Q: The target is an Rha family transcriptional regulator from Enterobacteriaceae, possibly just one domain of it: MKKLIKLVNGVPVVSTEVIATEFGRRHDNVMQNIRSLISSGHLGALDFKDSSYTSKQNKEIACYELTERGFLIAMPFIGGDRG

The starting binder is a nanobody: DVQLVESGGGLVQAGGSLGLSCAASGTISGLYAMGWYRQAPGKQREMVATSLDDGSILYADSAKGRFTISRDNAKNTVYLQMNSLKPEDTAVYYCNYLGLIRSLELKEYWGQGTQVTVSS

The two are predicted to dock like this:
């Protein structure tokens, strides 16, 4: 069981960076999965938001913030090593 | 906690059909997915079909067009209708429950598995 939440403007979201860290995946592989789910229509416009974070090298790295529903849609496709 | 009771499975000839069901009981989240994964000998477990509580449906490419997932919300039960079965579909099929509770805590439960064998 893992706590993955943060609140952005009172809305619970999970970033792709957090998903990558917590489930032992490279962030760019998680991003590819999410982009594929968006392209296929599995993730709709209300399920995710474009975002970014600052790397340790002070570079802005693109990511997504997923709503609870967006996260629930994504997990079946991401996670072979979640158990 | 959630308990999953699977039923169905068995031996069928190629081209045949088989239905699986999985009922969830216990403390059901307000936001959850239920679905089916399968694992053939020597292979990794893979998703087959998933139904979210809101009726959204996800299929693996290998299942599209042949398998149909459906749900009875009153019974918290999901069904997998498998048509045009091939020997490659031979695997243990597992029911899965994936739920989110307060603070985005992820809870996951697995059924014990049911064998599906497709003979040529």
């Amino acid at each position: 069981m893992k706590k993955l939440i943060k609140l952005v403007n009172g809305v619970p979201v999970v970033s792709t960076e957090v998903i990558a860290t917590e489930f032992g995946r490279r962030h760019d592989n998680v991003m590819q999965n999410i982009r594929s789910l968006i392209s296929s229509g599995h993730l709709g416009a209300l399920d995710f938001k474009d975002s970014s974070y600052t790397s340790k090298q002070n570079k802005e790295i693109a990511c997504y913030e997923l709503t609870e529903r967006g996260f629930l849609i994504a997990m079946p496709f991401i996670g072979g090593d979640r158990g | 906690d959630v308990q999953l009771v699977e039923s169905g499975g068995g031996l069928v000839q190629a081209g045949g059909s088989l239905g699986l069901s999985c009922a969830a009981s216990g403390t059901i989240s307000g936001l959850y997915a239920m679905g089916w994964y399968r694992q053939a000998p020597g292979k990794q477990r893979e998703m087959v079909a998933t139904s979210l509580d809101d009726g959204s449906i996800l299929y693996a490419d290998s299942a599209k067009g042949r398998f149909t997932i459906s749900r009875d919300n009153a019974k918290n039960t999901v069904y997998l209708q498998m048509n045009s079965l091939k020997p490659e579909d031979t695997a243990v099929y597992y029911c899965n429950y994936l739920g989110l509770i307060r603070s985005l805590e992820l809870k996951e439960y697995w059924g014990q598995g049911t064998q599906v064998t497709v003979s040529s």

Where do they meet?

A: The nanobody covers a largely hydrophobic helical stretch of the target, including F71, L72, I73, P76 and F77, with the charged E68, R69 and R82 nearby. Its CDR3 also reaches target M1, I5 and P12. Numbering is sequential along each chain, with no antibody scheme. All structures and binding outcomes here are predictions from modeled complexes, not measurements.

Q: The first step is E105Q with E108V. In CDR3, E105 touches target M1, and E108 forms a salt bridge with target R82. How would the binder fare against the starting design?

A: Likely worse. The variant cannot be placed reliably on the target. Valine cannot pair with an arginine's charge, which may matter, but the changes are not separated. The starting design stays.

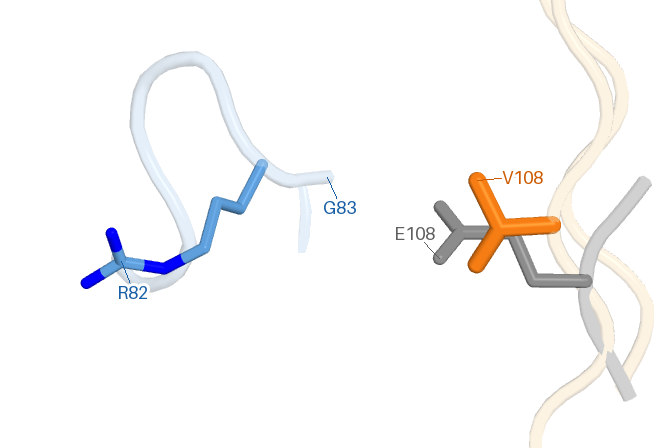
E108V near target R82 and G83, with the old side chain gray, the new one orange and target residues blue. Throughout, dashed lines are the polar contacts of just the one model drawn; a bond that most other predictions lack is treated as absent in the text.

Q: Next are L58W and E105W. CDR2's L58 rests against target H42, I73 and F77, and binder E105 against target M1. Is predicted binding better, worse or the same?

A: Far worse, with no dependable model of the complex. Tryptophan may be too bulky where leucine fitted, though either change could be responsible. Neither is kept.

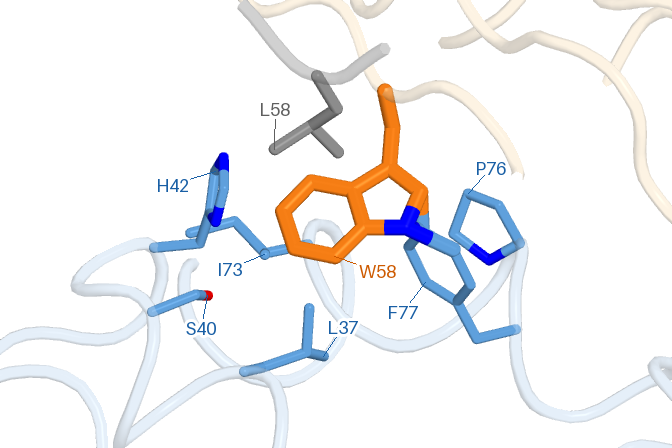
L58W beside target H42, I73, P76 and F77.

Q: CDR1's L31 touches target E68 and L72, while CDR3's L104 touches target I5 and P12. Are L31I and L104H predicted to be deleterious?

A: Yes, deleterious, and both are dropped. The binding position becomes uncertain. Histidine may be too polar for that hydrophobic patch, or isoleucine's earlier branching may fit poorly.

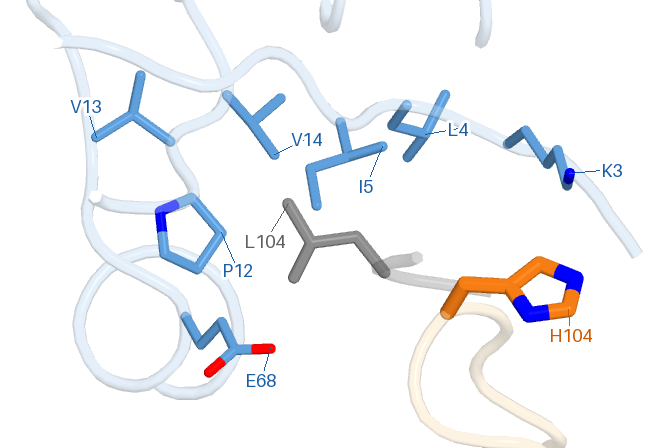
L104H, laid onto the earlier design's pose, near target I5, P12, V14 and E68.

Q: CDR1's A33 has no steady target contact, and CDR2's L52 leans on target I73. Would A33L with L52S tighten or loosen the modeled grip?

A: Loosen it greatly, so the starting design stays. No trustworthy pose emerges. Serine would give up leucine's hydrophobic contact, a plausible cost, but this step cannot apportion the loss.

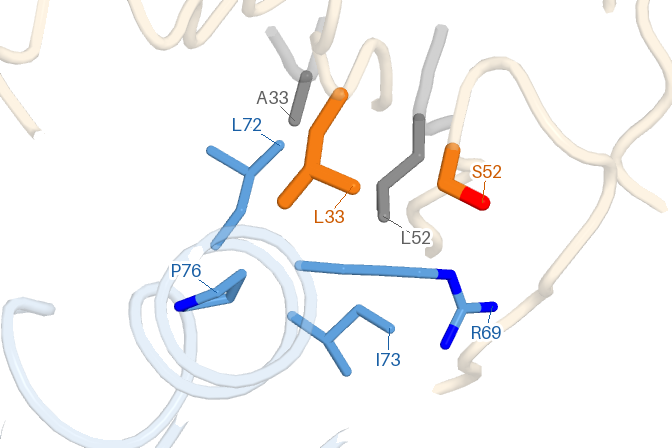
A33L and L52S near target R69, L72, I73 and P76.

Q: In CDR3, S103 only grazes target K3 and I5, and L104 lies against target I5 and P12. Is S103L with L104F expected to enhance or reduce affinity?

A: It is expected to enhance it, and both changes enter the best design so far. Binder L103 meets target I5, P12 and E68. Binder F104 keeps the leucine's contacts, adds target V13, V14, T67, E68 and F71, and makes a backbone hydrogen bond to E68. Together they probably bury more hydrophobic surface between the target's strands and helix, though neither earns the credit alone.

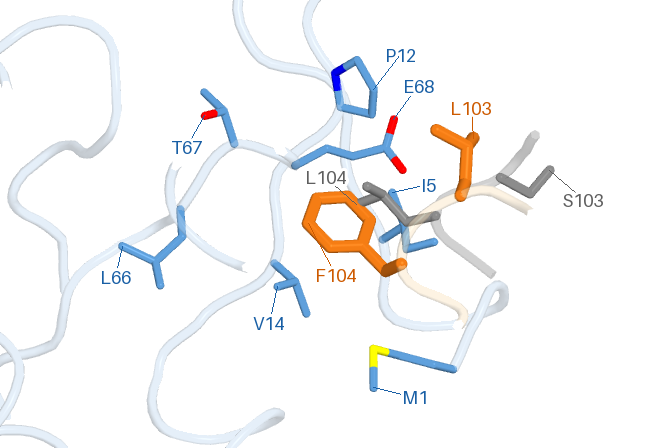
S103L and L104F among target I5, P12, V14, T67 and E68.

Q: E108D shortens the binder side chain that pairs with target R82. Is this a stronger or weaker predicted binder than the best design so far?

A: Neither, about on par. Aspartate keeps the salt bridge, and binder N96 gains a hydrogen bond to the same arginine. Either acid apparently serves. E108 stays.

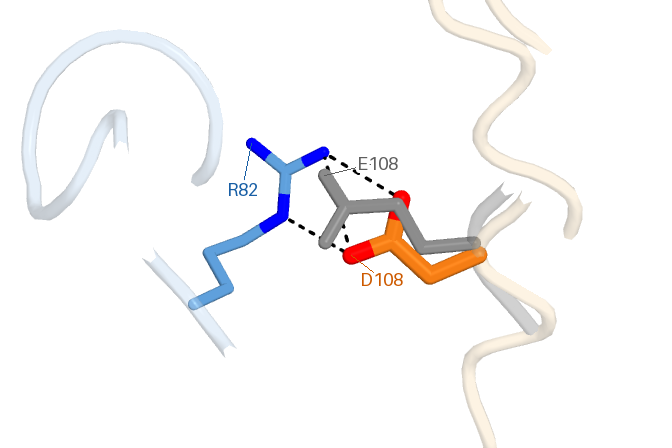
E108D beside target R82.

Q: In the best design so far, binder A33 now touches target L72. Were it to carry A33F, how would it fare?

A: Likely better, and F33 is carried forward. The ring reaches target I73 and P76 as well as L72. Since this change comes alone, the predicted gain belongs to it, probably because it fills space over the hydrophobic helix that alanine leaves open.

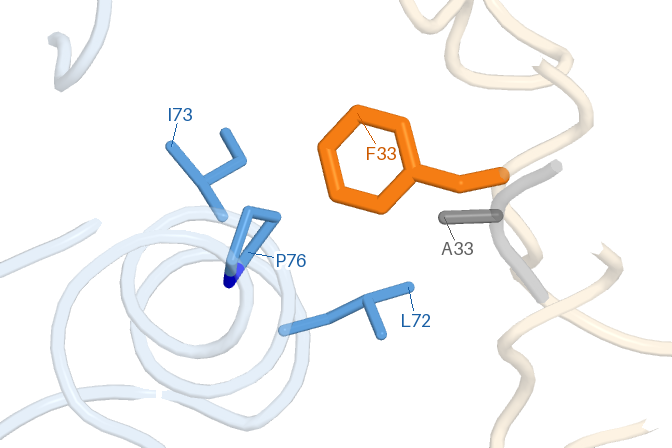
A33F against target L72, I73 and P76.

Q: Binder L58 now touches target H42, P76 and F77, and binder F104 nestles among target I5, P12, V14, F71 and their neighbors. With L58I and F104N, is the prediction better, worse or the same?

A: Far worse, so neither is kept. The complex cannot be modeled with confidence. Replacing a large ring with a small polar amide in hydrophobic surroundings is the likelier cause, though it is not isolated.

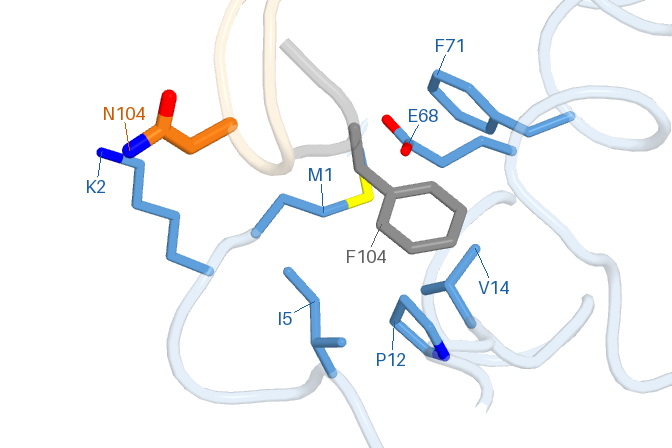
F104N, laid onto the earlier design's pose, near target I5, P12, V14, E68 and F71.

Q: CDR3's G99 just brushes target L72, and binder F104 has that broad set of contacts. Are G99L and F104P deleterious in the prediction?

A: Yes, severely, and both are discarded. The binder shifts position. Its L99 finds no steady partner, and its P104 touches only target L4 and F71, without the backbone hydrogen bond. Proline lacks both the aromatic bulk and a backbone NH, and losing glycine may further constrain the loop.

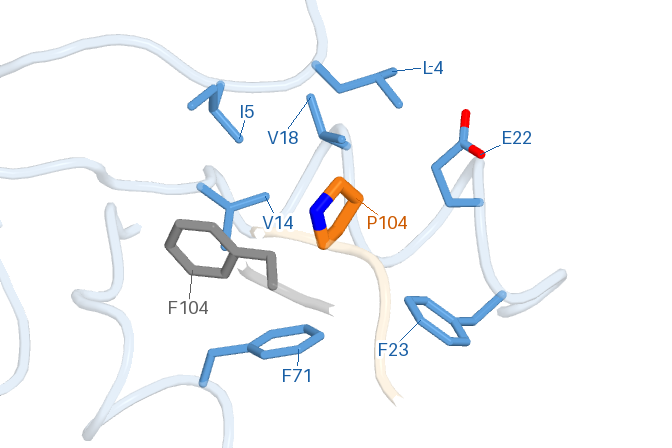
F104P near target L4, I5, V14, F23 and F71.

Q: In CDR3, L100 contacts target E68, F71 and L72, and L103 contacts target I5, P12 and E68. Would L100K with L103F tighten or loosen the predicted grip?

A: Loosen it sharply, so both leucines stay. There is no reliable pose to inspect. Lysine might seem a match for target E68, but it would also put a charge against hydrophobic side chains. The added ring could also crowd binder F104.

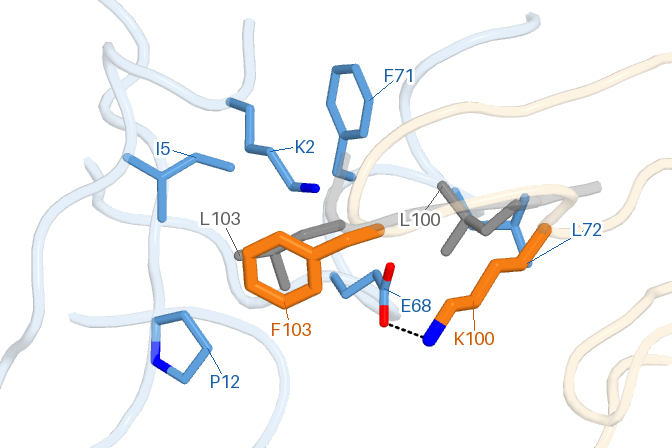
L100K and L103F near target I5, P12, E68, F71 and L72.

Q: In CDR1, L31 now meets target R69 and L72, and F33 covers target L72, I73 and P76. Is L31I with F33P expected to enhance or reduce affinity?

A: It is expected to reduce it greatly, and neither is retained. The model finds no convincing placement. Proline would remove the ring's coverage and could distort the backbone. L31I has appeared in both this and an earlier losing pair, but never alone.

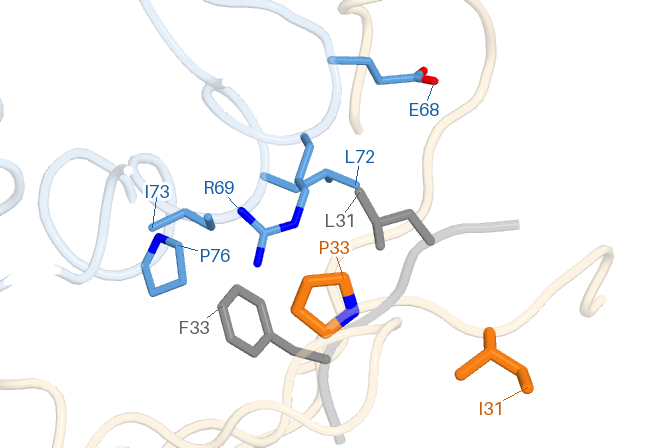
L31I and F33P near target E68, R69, L72, I73 and P76.

Q: CDR3's L106 sits against target F71 and M75, and binder E108 pairs with target R82. Do L106N and E108Y make a stronger or weaker predicted binder?

A: Weaker, so both are dropped. Binder N106 keeps the same neighbors but offers them a polar group. Binder Y108 trades the salt bridge for a hydrogen bond to the backbone of target M75. Either could account for the loss.

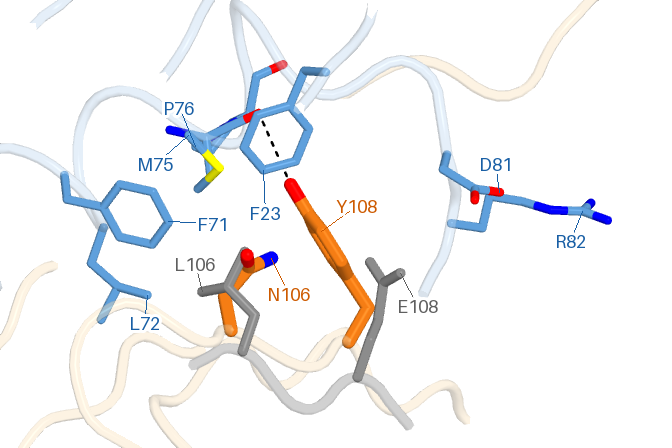
L106N and E108Y near target F71, M75, P76 and R82.

Q: CDR2's I57 makes a backbone hydrogen bond to target H42, and CDR3's L98 touches target L72 and R82. How would I57F with L98I fare against the best design so far?

A: Likely far worse, and neither is kept. Binder F57 has no steady target contact, and binder I98 retains only target L72. Binder S56 also loses its hydrogen bond to target R69. The altered shapes may unsettle how the loops sit.

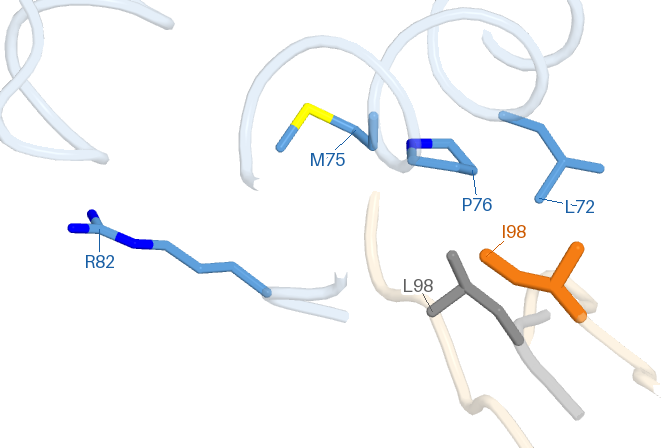
L98I near target L72, M75, P76 and R82.

Q: Binder F33 contacts target L72, I73 and P76, and binder L58 contacts target H42, P76 and F77. With F33L and L58I, is predicted binding better, worse or the same?

A: Better, and both join the best design so far. Binder L33 keeps target L72 and P76, and binder I58 keeps target H42 and F77. Each touches less than before, so their own contacts do not explain the gain. The binder may settle differently, since its L31 gains target E68 and its L98 gains target M75. With L33 and I58 tolerated here, suspicion for their earlier losses falls on L52S and F104N, although the backgrounds differ.

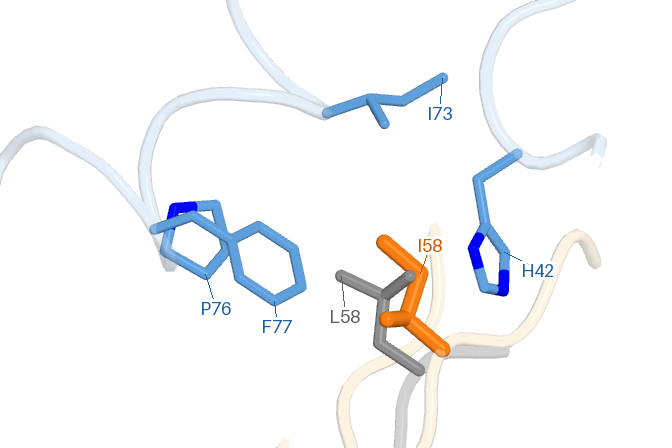
L58I beside target H42, I73, P76 and F77.

Q: Binder I57 now only skims target H42, while binder L100 lies against target E68 and F71. Are I57T and L100R predicted to be deleterious?

A: Yes, strongly, and both are left behind. Binder T57 remains marginal. Binder R100 touches target L72 instead, with no salt bridge to E68, and binder L31 loses target E68 and L72. As with lysine, a long charged side chain seems ill suited to this spot.

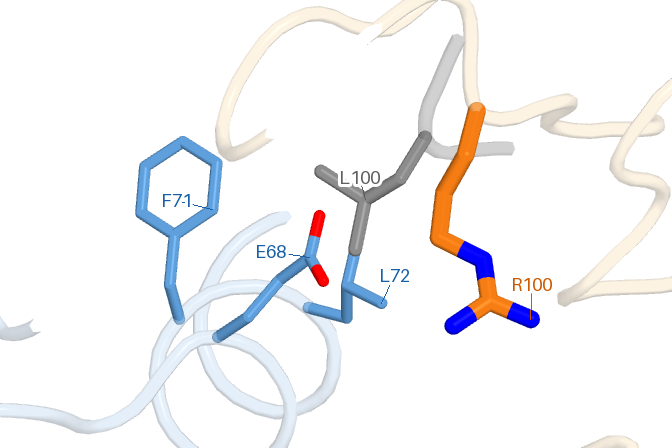
L100R near target E68, F71 and L72.

Q: In CDR2, D53 has no steady target contact and I57 hardly reaches target H42. Would D53N with I57T tighten or loosen the modeled grip?

A: Neither, likely, so they are not adopted. Both positions stay on the fringe of the interface. That I57T is tolerated here points to L100R as the main problem in the previous step.

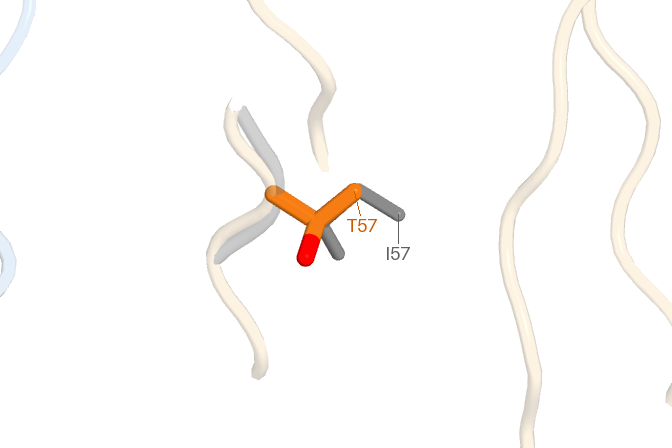
I57T, with no target residue close enough to be drawn.

Q: Which design is best overall?

A: The one carrying A33L, L58I, S103L and L104F. It has a confidently modeled interface and is predicted to bind far better than the start: DVQLVESGGGLVQAGGSLGLSCAASGTISGLYLMGWYRQAPGKQREMVATSLDDGSIIYADSAKGRFTISRDNAKNTVYLQMNSLKPEDTAVYYCNYLGLIRLFELKEYWGQGTQVTVSS

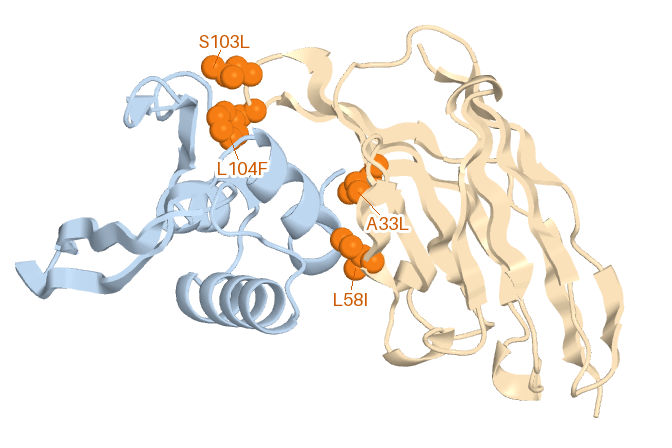
The final complex, with the target pale blue, the binder pale orange and side chains that differ from the start as orange spheres.

Q: What does this target want from a binder?

A: The predictions favor broad hydrophobic coverage with charge at the edges. In CDR3, they favor L103 beside an aromatic F104, which sits among target I5, P12, V14 and F71. Binder leucines 98, 100 and 106 cover target F71, L72 and M75. Binder position 33 suits a sizable hydrophobic side chain over target L72 and P76, with leucine best when paired with I58 against target H42 and F77. Binder L31 and L52 complete the cover around target R69 and L72.

At the edges, the favored designs keep binder D54 and S56 on target R69, and an acid at binder 108 for target R82.

The predictions disfavor positive charge at binder 100, polar residues at 52, 104 and 106, proline at 33 or 104, and tryptophan at 58. Those warnings all come from paired changes, so each is an inference.